Editing a minibinder against a DUF2147 domain-containing protein

The target was a DUF2147 domain-containing protein from Sphingomonadales.

Target sequence: MKGKAMLAAFAAAMTMLAPAAYAGGDAGPASGSAWRNPSNSVHIRLTPCGADRMCGTVIWASDKAKADARRGGTDQLIGANLFHEFRRVAPDEYKGRVFVPDINRTFSGQMKVQGDSLIGKGCVLAGLICKQQVWKRIS

Starting binder: QHPSREELEIVLRIMRPRLERFADNPRLFFRLGEVLEELLRRFARGEITAEEVARKFEEAAEEYIREEQ

Modelled complex:
Amino acid sequence: MKGKAMLAAFAAAMTMLAPAAYAGGDAGPASGSAWRNPSNSVHIRLTPCGADRMCGTVIWASDKAKADARRGGTDQLIGANLFHEFRRVAPDEYKGRVFVPDINRTFSGQMKVQGDSLIGKGCVLAGLICKQQVWKRIS
Amino acid sequence: QHPSREELEIVLRIMRPRLERFADNPRLFFRLGEVLEELLRRFARGEITAEEVARKFEEAAEEYIREEQ
């Protein structure tokens, strides 16, 4: 009886486990949390706002922040979505639209949640130049 | 004549700090960001020179700064 060398079985056992690529997402673990901007003039809450999307909605703002928004064409700052329809694209990272109330315009945006810090970015030139703010968790 | 990719990248590198100096004024940063985007698009189409990009950007910046006063 003569056996041949077995050359099979390497392909089935060698499933390349790619790093967990997050192809899209739910609202994520930051849902329900509240955050303040660096000057503590605006507070937002992160809430679900559609299938697999999260928004950052203004729940409080200083009188100056409301006046500045009105000058820019935003009459109702309370209830506005500063982070608009963000999708989770990695464990701690989201992409969506940033609303700038002081000029009543939206831009491409990114958000990263790291413990008690929310790093928000608004971008121009197709994402090549960004401004970021680090928001602090308040609840 | 249309600029090369390398020339476009050089102009972007030169213009980045000119926009980023407004980082503490979101109104100026985002408005001037849109201006720069259009100027770079015109540069890429060969409609204006790199010098014109810089000059027209500064002209818009001066105008918007005056509007805030």
């Amino acid at each position: 009886m003569k056996g041949k060398a077995m050359l099979a079985a390497f392909a089935a056992a060698m499933t390349m486990l790619a790093p967990a690529a997050y192809a899209g997402g739910d609202a994520g673990p930051a849902s329900g949390s509240a955050w303040r901007n660096p000057s503590n003039s605006v507070h937002i809450r992160l809430t679900p706002c559609g299938a697999d999307r999260m928004c950052g909605t203004v729940i409080w703002a200083s009188d100056k922040a409301k006046a500045d928004a009105r000058r820019g064409g935003t009459d109702q700052l309370i209830g506005a979505n500063l982070f608009h329809e963000f999708r989770r694209v990695a464990p701690d990272e989201y992409k969506g639209r940033v609303f700038v109330p002081d000029i009543n315009r939206t831009f491409s945006g990114q958000m990263k949640v790291q413990g008690d810090s929310l790093i928000g970015k608004g971008c121009v030139l197709a994402g090549l130049i960004c401004k970021q703010q680090v928001w602090k968790r308040i609840s | 004549q249309h600029p090369s990719r390398e020339e476009l990248e050089i102009v972007l590198r030169i213009m980045r700090p000119r926009l980023e100096r407004f980082a503490d004024n979101p109104r100026l940063f985002f408005r001037l960001g849109e201006v720069l985007e259009e100027l770079l698009r015109r540069f890429a189409r060969g409609e204006i020179t790199a010098e014109e990009v810089a000059r027209k950007f500064e002209e818009a910046a001066e105008e918007y700064i005056r509007e805030e006063q």

Every structure and binding outcome described here was computed, and none was measured.

The first variant was p.Phe30Ala/p.Arg31Trp, in the binder's second helix. Phe30 had rested against target Val100, Phe107, Gly122 and Val124, and Arg31 against target Ile103. The model expected binding to fall sharply, and it could not place the binder reliably. Alanine probably left a broad hydrophobic patch uncovered, although the bulky tryptophan may also have interfered.

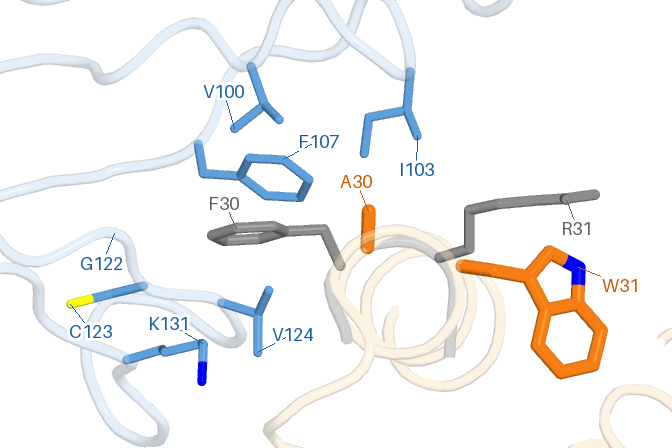
Edits p.Phe30Ala/p.Arg31Trp near target Val100, Ile103, Phe107 and Val124, with old side chains gray, new ones orange and target residues blue. Only one of the repeated predictions is pictured each time, with dashes for its possible hydrogen bonds; the text goes by what most predictions agree on, which may be fewer bonds.

Again from the starting design, p.Phe29Val/p.Arg31Leu/p.Glu37Phe altered the same helix. Phe29 had touched target Ile129, Cys130 and Lys131, Arg31 target Ile103, and Glu37 target Leu125. Predicted binding deteriorated greatly, and no dependable complex emerged. Valine is shorter than phenylalanine and less suited to a helix, which may have contributed.

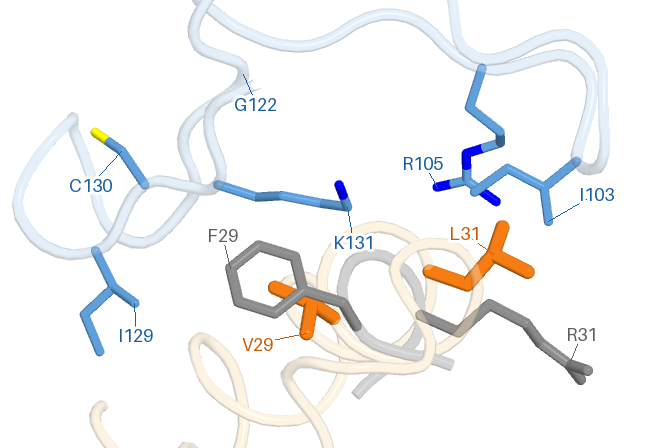
Edits p.Phe29Val/p.Arg31Leu, overlaid on the earlier pose, near target Ile103, Ile129, Cys130 and Lys131.

The edit p.Glu37Ala shortened the side chain lying against target Leu125. This variant was predicted to perform on par with the starting design and was not kept. Alanine only grazed Leu125, and binder Arg27 now sat near the similarly charged target Arg71. The glutamate's packing apparently added little at this stage.

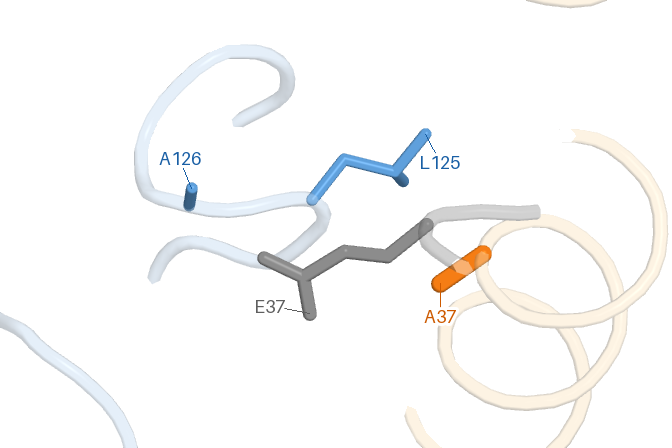
Edit p.Glu37Ala beside target Leu125 and Ala126.

In p.Ala23Thr/p.Gly33Glu, two small residues grew. Ala23, in a loop, had brushed target Lys131, and Gly33, in the second helix, target Val124 and Leu125. The model expected binding to fall steeply and found no convincing placement. A lightly touching residue may still have no room to grow, and Glu33 perhaps forced bulk and charge against nonpolar side chains, though threonine could also have been responsible.

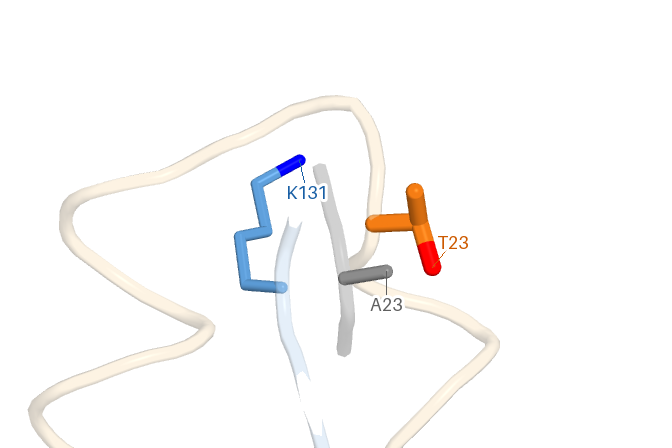
Edit p.Ala23Thr beside target Lys131.

Next came p.Leu12Arg/p.Pro26Asp/p.Arg45Glu. Leu12, in the first helix, had skimmed target Leu125, Leu128 and Ile129. In the second, Pro26 had leaned on target Lys131, while Arg45 had no lasting target contact. Predicted binding improved, making this the best design so far. Asp26 formed a salt bridge with target Lys131, Arg12 met target Leu128, and Glu45 stayed unengaged. Binder Glu37 also gained contact with target Val124 and a hydrogen bond to the backbone of Leu125. The new charge pair was a plausible cause, but three edits had arrived together.

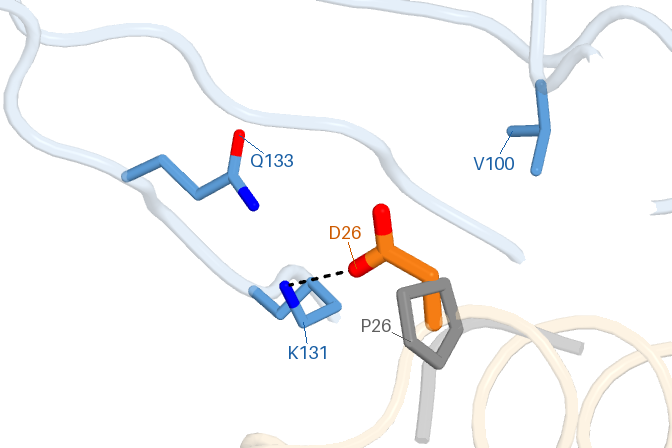
Edit p.Pro26Asp near target Val100, Lys131 and Gln133.

On that design, p.Asp26Pro returned the salt-bridge partner of target Lys131 to proline. The variant was predicted to perform far worse than the best design so far, with no trustworthy binding arrangement. This single edit showed that Asp26 mattered in this background, probably because its carboxylate complemented the lysine's positive charge.

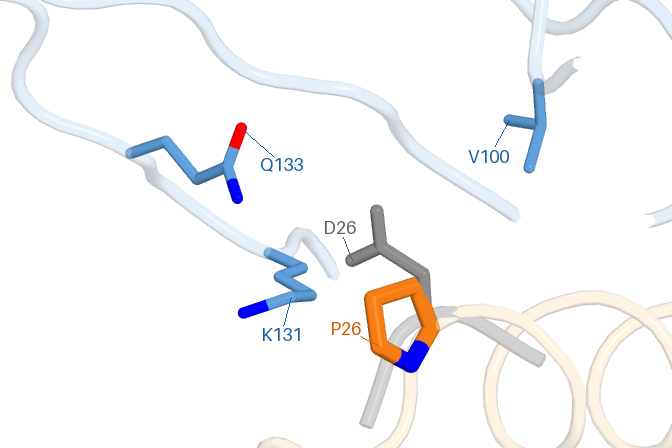
Edit p.Asp26Pro near target Val100, Lys131 and Gln133.

The variant p.Arg27Phe/p.Phe30Met changed neighboring turns of the second helix. Arg27 had touched target Asp102 and Ile103, close to Arg71, and Phe30 had covered its hydrophobic patch plus target Lys131. The model expected binding to fall a long way, and the binder's position became uncertain. Any relief of repulsion between the arginines was presumably outweighed by losing the flat ring at 30, adding one at 27, or both.

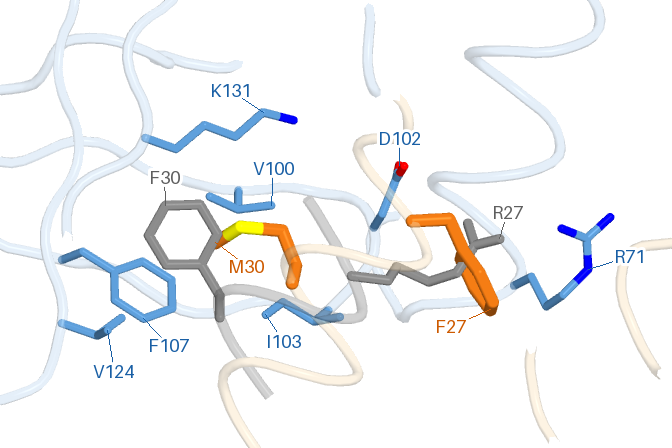
Edits p.Arg27Phe/p.Phe30Met near target Arg71, Asp102, Ile103 and Phe107.

In p.Leu19Phe/p.Arg27Glu/p.Glu37Ala, first-helix Leu19 had contacted target Ile129, Arg27 target Asp102 and Ile103, and Glu37 target Val124 and Leu125. Computed binding deteriorated. Phe19 still reached Ile129 and Glu27 retained Ile103, but Ala37 lost the backbone hydrogen bond and most of the packing. Binder Leu8 and Val11 gained hydrophobic contacts while Arg16 left target Ile129, suggesting that the first helix had shifted. The missing hydrogen bond, or an acid placed near target Asp102, could explain the decline.

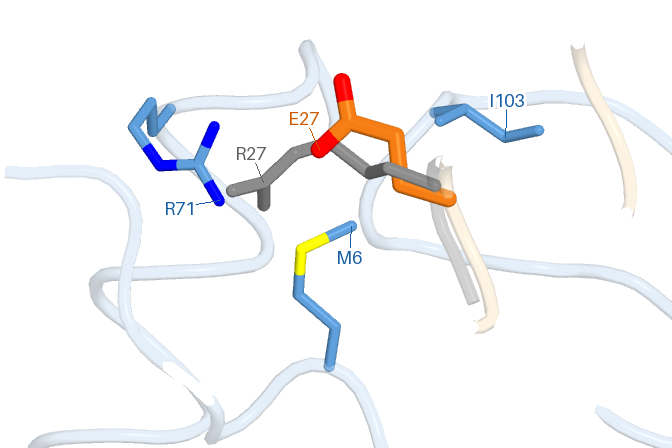
Edit p.Arg27Glu near target Arg71 and Ile103, with the old binder overlaid on the new pose.

The edits p.Leu19Gly/p.Arg31Leu/p.Glu37Val replaced residues that had touched target Ile129, Ile103, and the Val124 and Leu125 pair, respectively. In the prediction, this variant performed far worse than the best design so far. Leu31 and Val37 still met Ile103 and Leu125, but Gly19 lost its contact, and the hydrogen bonds from binder positions 16 and 37 to the target backbone disappeared. New packing by binder Leu8 and Val11 did not compensate. Glycine may have both opened a gap and loosened the helix.

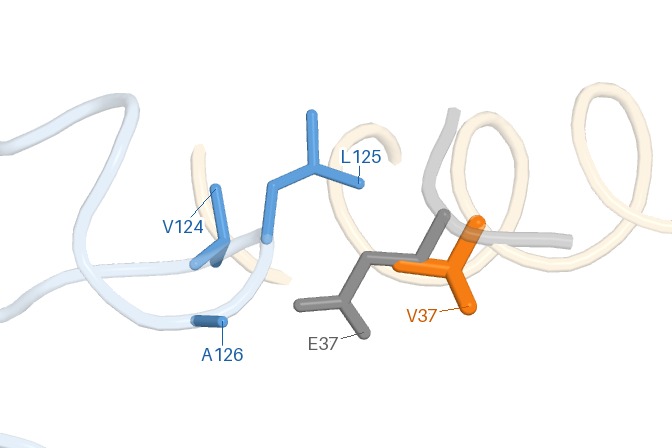
Edit p.Glu37Val beside target Val124, Leu125 and Ala126.

With p.Asp26Glu/p.Phe29Leu, the acid paired with target Lys131 was lengthened, and the ring against target Ile129, Cys130 and Lys131 became a branched chain. The model expected binding to fall heavily and gave no credible complex. Charge and hydrophobic character were both preserved, so exact reach or shape probably mattered at one or both positions.

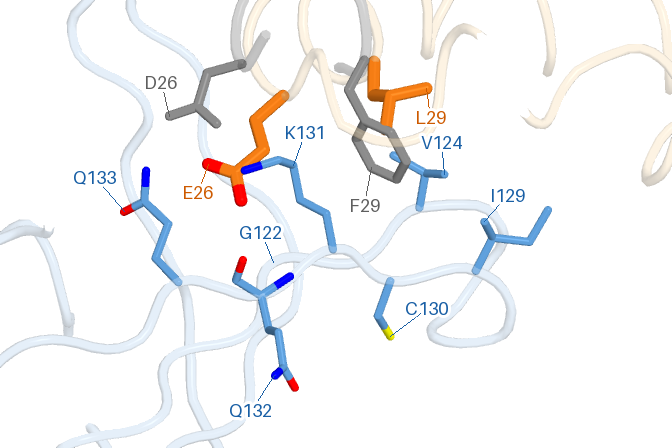
Edits p.Asp26Glu/p.Phe29Leu, overlaid on the earlier pose, near target Ile129, Cys130 and Lys131.

In p.Asp26Gln/p.Arg27Glu/p.Phe30Met, Asp26 had paired with target Lys131, Arg27 had met target Asp102 and Ile103, and Phe30 had covered the patch around target Phe107. Modelled binding deteriorated severely, leaving the binder without a reliable placement. Neutral glutamine cannot form a salt bridge and methionine lacks an aromatic face, but the cost of each edit could not be separated.

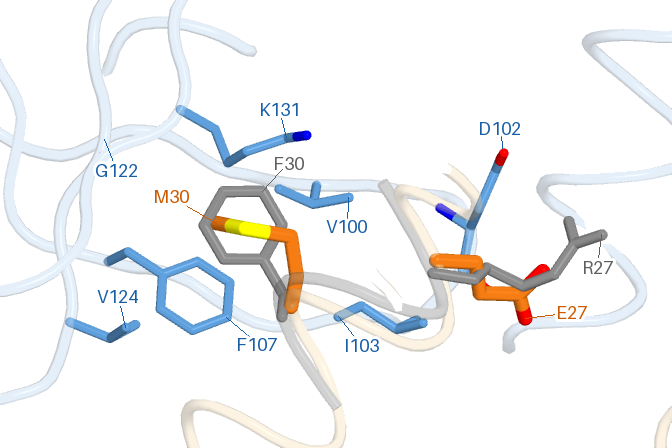
Edits p.Arg27Glu/p.Phe30Met near target Val100, Asp102, Ile103 and Phe107.

The edit p.Arg12Met replaced the first-helix arginine lying against target Leu128. The variant was predicted to perform better than the best design so far and took its place. Met12 only brushed Leu128, and binder Glu37 lost its contact with target Val124, so the contacts did not explain the gain. An uncharged side chain may simply have suited this nonpolar neighborhood.

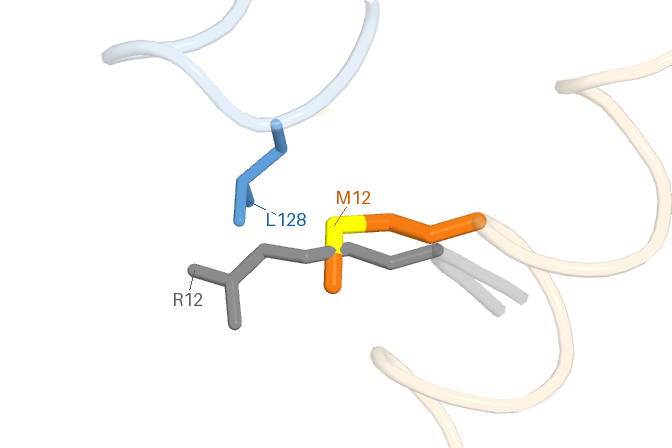
Edit p.Arg12Met beside target Leu128.

Then p.Phe29Tyr added a hydroxyl to the ring touching target Ile129, Cys130 and Lys131. The model expected binding to fall. Tyr29 kept only Lys131, and binder Leu19 also lost hold of target Ile129. Burying a hydroxyl without a hydrogen-bond partner is costly, which may have disturbed this hydrophobic cluster.

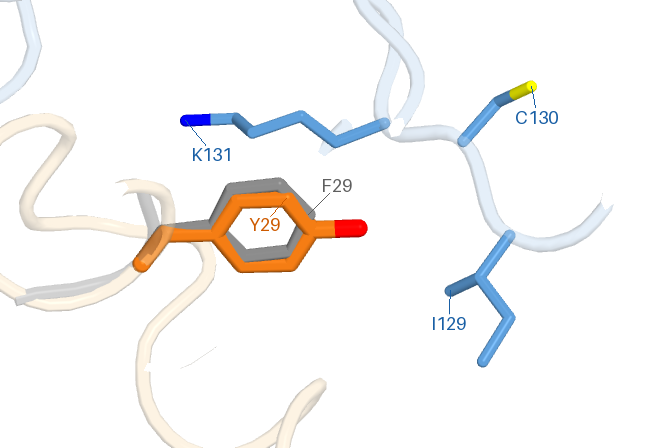
Edit p.Phe29Tyr near target Ile129, Cys130 and Lys131, with the old binder overlaid on the new pose.

The variant p.Arg16Met/p.Phe29Tyr combined that ring change with replacement of Arg16, which had touched target Ile129 and hydrogen-bonded to the backbone of Leu128. Predicted binding deteriorated greatly, and no arrangement was convincing. The drop exceeded that for tyrosine alone, suggesting that Arg16 had helped in that setting, perhaps through a hydrogen bond that methionine's side chain cannot donate.

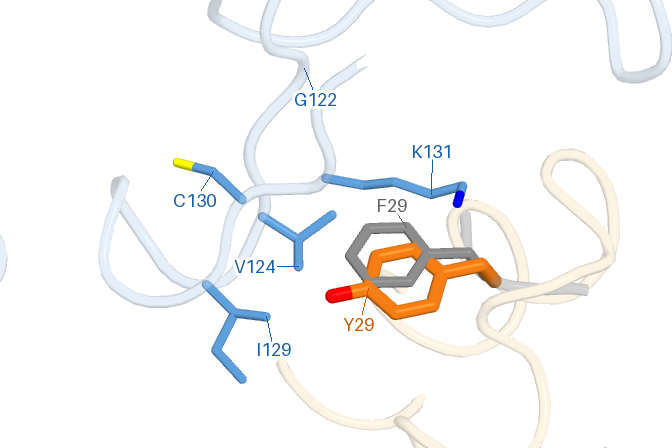
Edit p.Phe29Tyr near target Val124, Ile129, Cys130 and Lys131.

In p.Glu20Met/p.Asn25Ser, first-helix Glu20 had rested on target Ile129, while loop residue Asn25 had no consistent target contact. This variant was predicted to outperform the best design so far and was carried forward. Met20 lightly touched target Ile129 and Cys130, Ser25 grazed target Lys131, and binder Arg16 lost its hydrogen bond. These contacts offered no clear explanation, although removing a charge beside Ile129 may have helped.

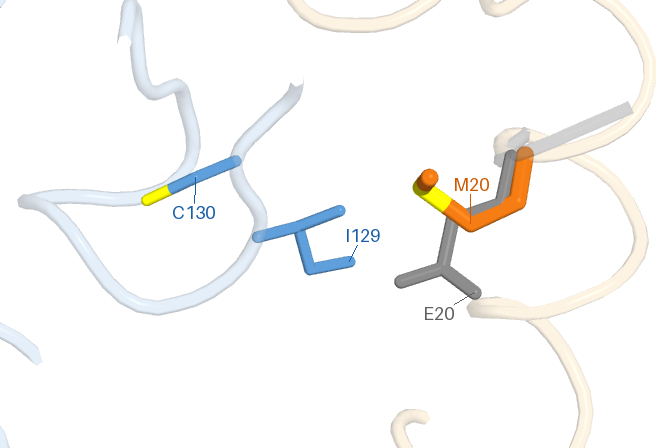
Edit p.Glu20Met near target Ile129 and Cys130, with the old binder overlaid on the new pose.

The edits p.His2Pro/p.Phe30Tyr followed. His2, near the binder's amino terminus, had no regular target partner, whereas Phe30 had touched target Val100, Phe107, Gly122, Val124 and Lys131. The model expected binding to rise, and both edits were kept. Pro2 remained unengaged and Tyr30 retained the same partners. The site apparently accommodated the hydroxyl, but the unchanged contacts revealed neither which edit helped nor why.

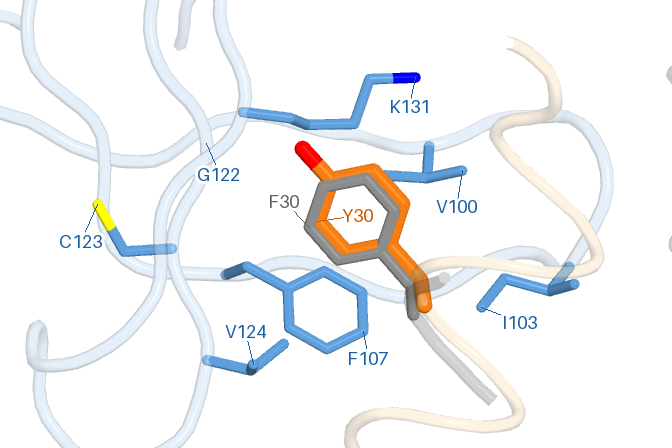
Edit p.Phe30Tyr near target Val100, Phe107, Gly122, Val124 and Lys131.

That variant was the best overall and was predicted to bind far better than the starting design. It carried p.His2Pro/p.Leu12Met/p.Glu20Met/p.Asn25Ser/p.Pro26Asp/p.Phe30Tyr/p.Arg45Glu, and its interface was modelled with confidence.

Final binder: QPPSREELEIVMRIMRPRLMRFADSDRLFYRLGEVLEELLRRFAEGEITAEEVARKFEEAAEEYIREEQ

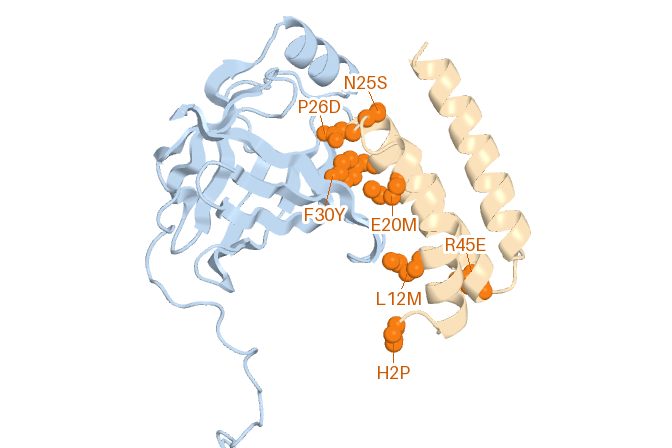
The whole final complex, with the target pale blue, the binder pale orange and side chains that differ from the start as orange spheres.

The predictions favored a binder centered on the start of its second helix: aspartate at 26 to pair with target Lys131, phenylalanine at 29 against target Ile129 and Lys131, and tyrosine or phenylalanine at 30 over target Val100, Phe107, Gly122 and Val124. Around these, binder Val11, Arg16 and Leu19 enclosed target Ile129, Arg27 and Arg31 met target Ile103, and Leu36, Glu37 and Leu40 surrounded target Leu125. Arg27 and Glu37 also hydrogen-bonded to the target backbone, while Glu34, which was never edited, formed a salt bridge with target Arg105. Methionine was favored over arginine at 12 and accompanied a gain at 20.

The clearest things to avoid, according to single-edit predictions, were proline in place of Asp26 and tyrosine at 29. Combined edits also argued, less directly, against other replacements for Asp26, nonaromatic residues at 29 or 30, loss of the arginines at 27 or 31, glycine at 19, and a large charged side chain at 33.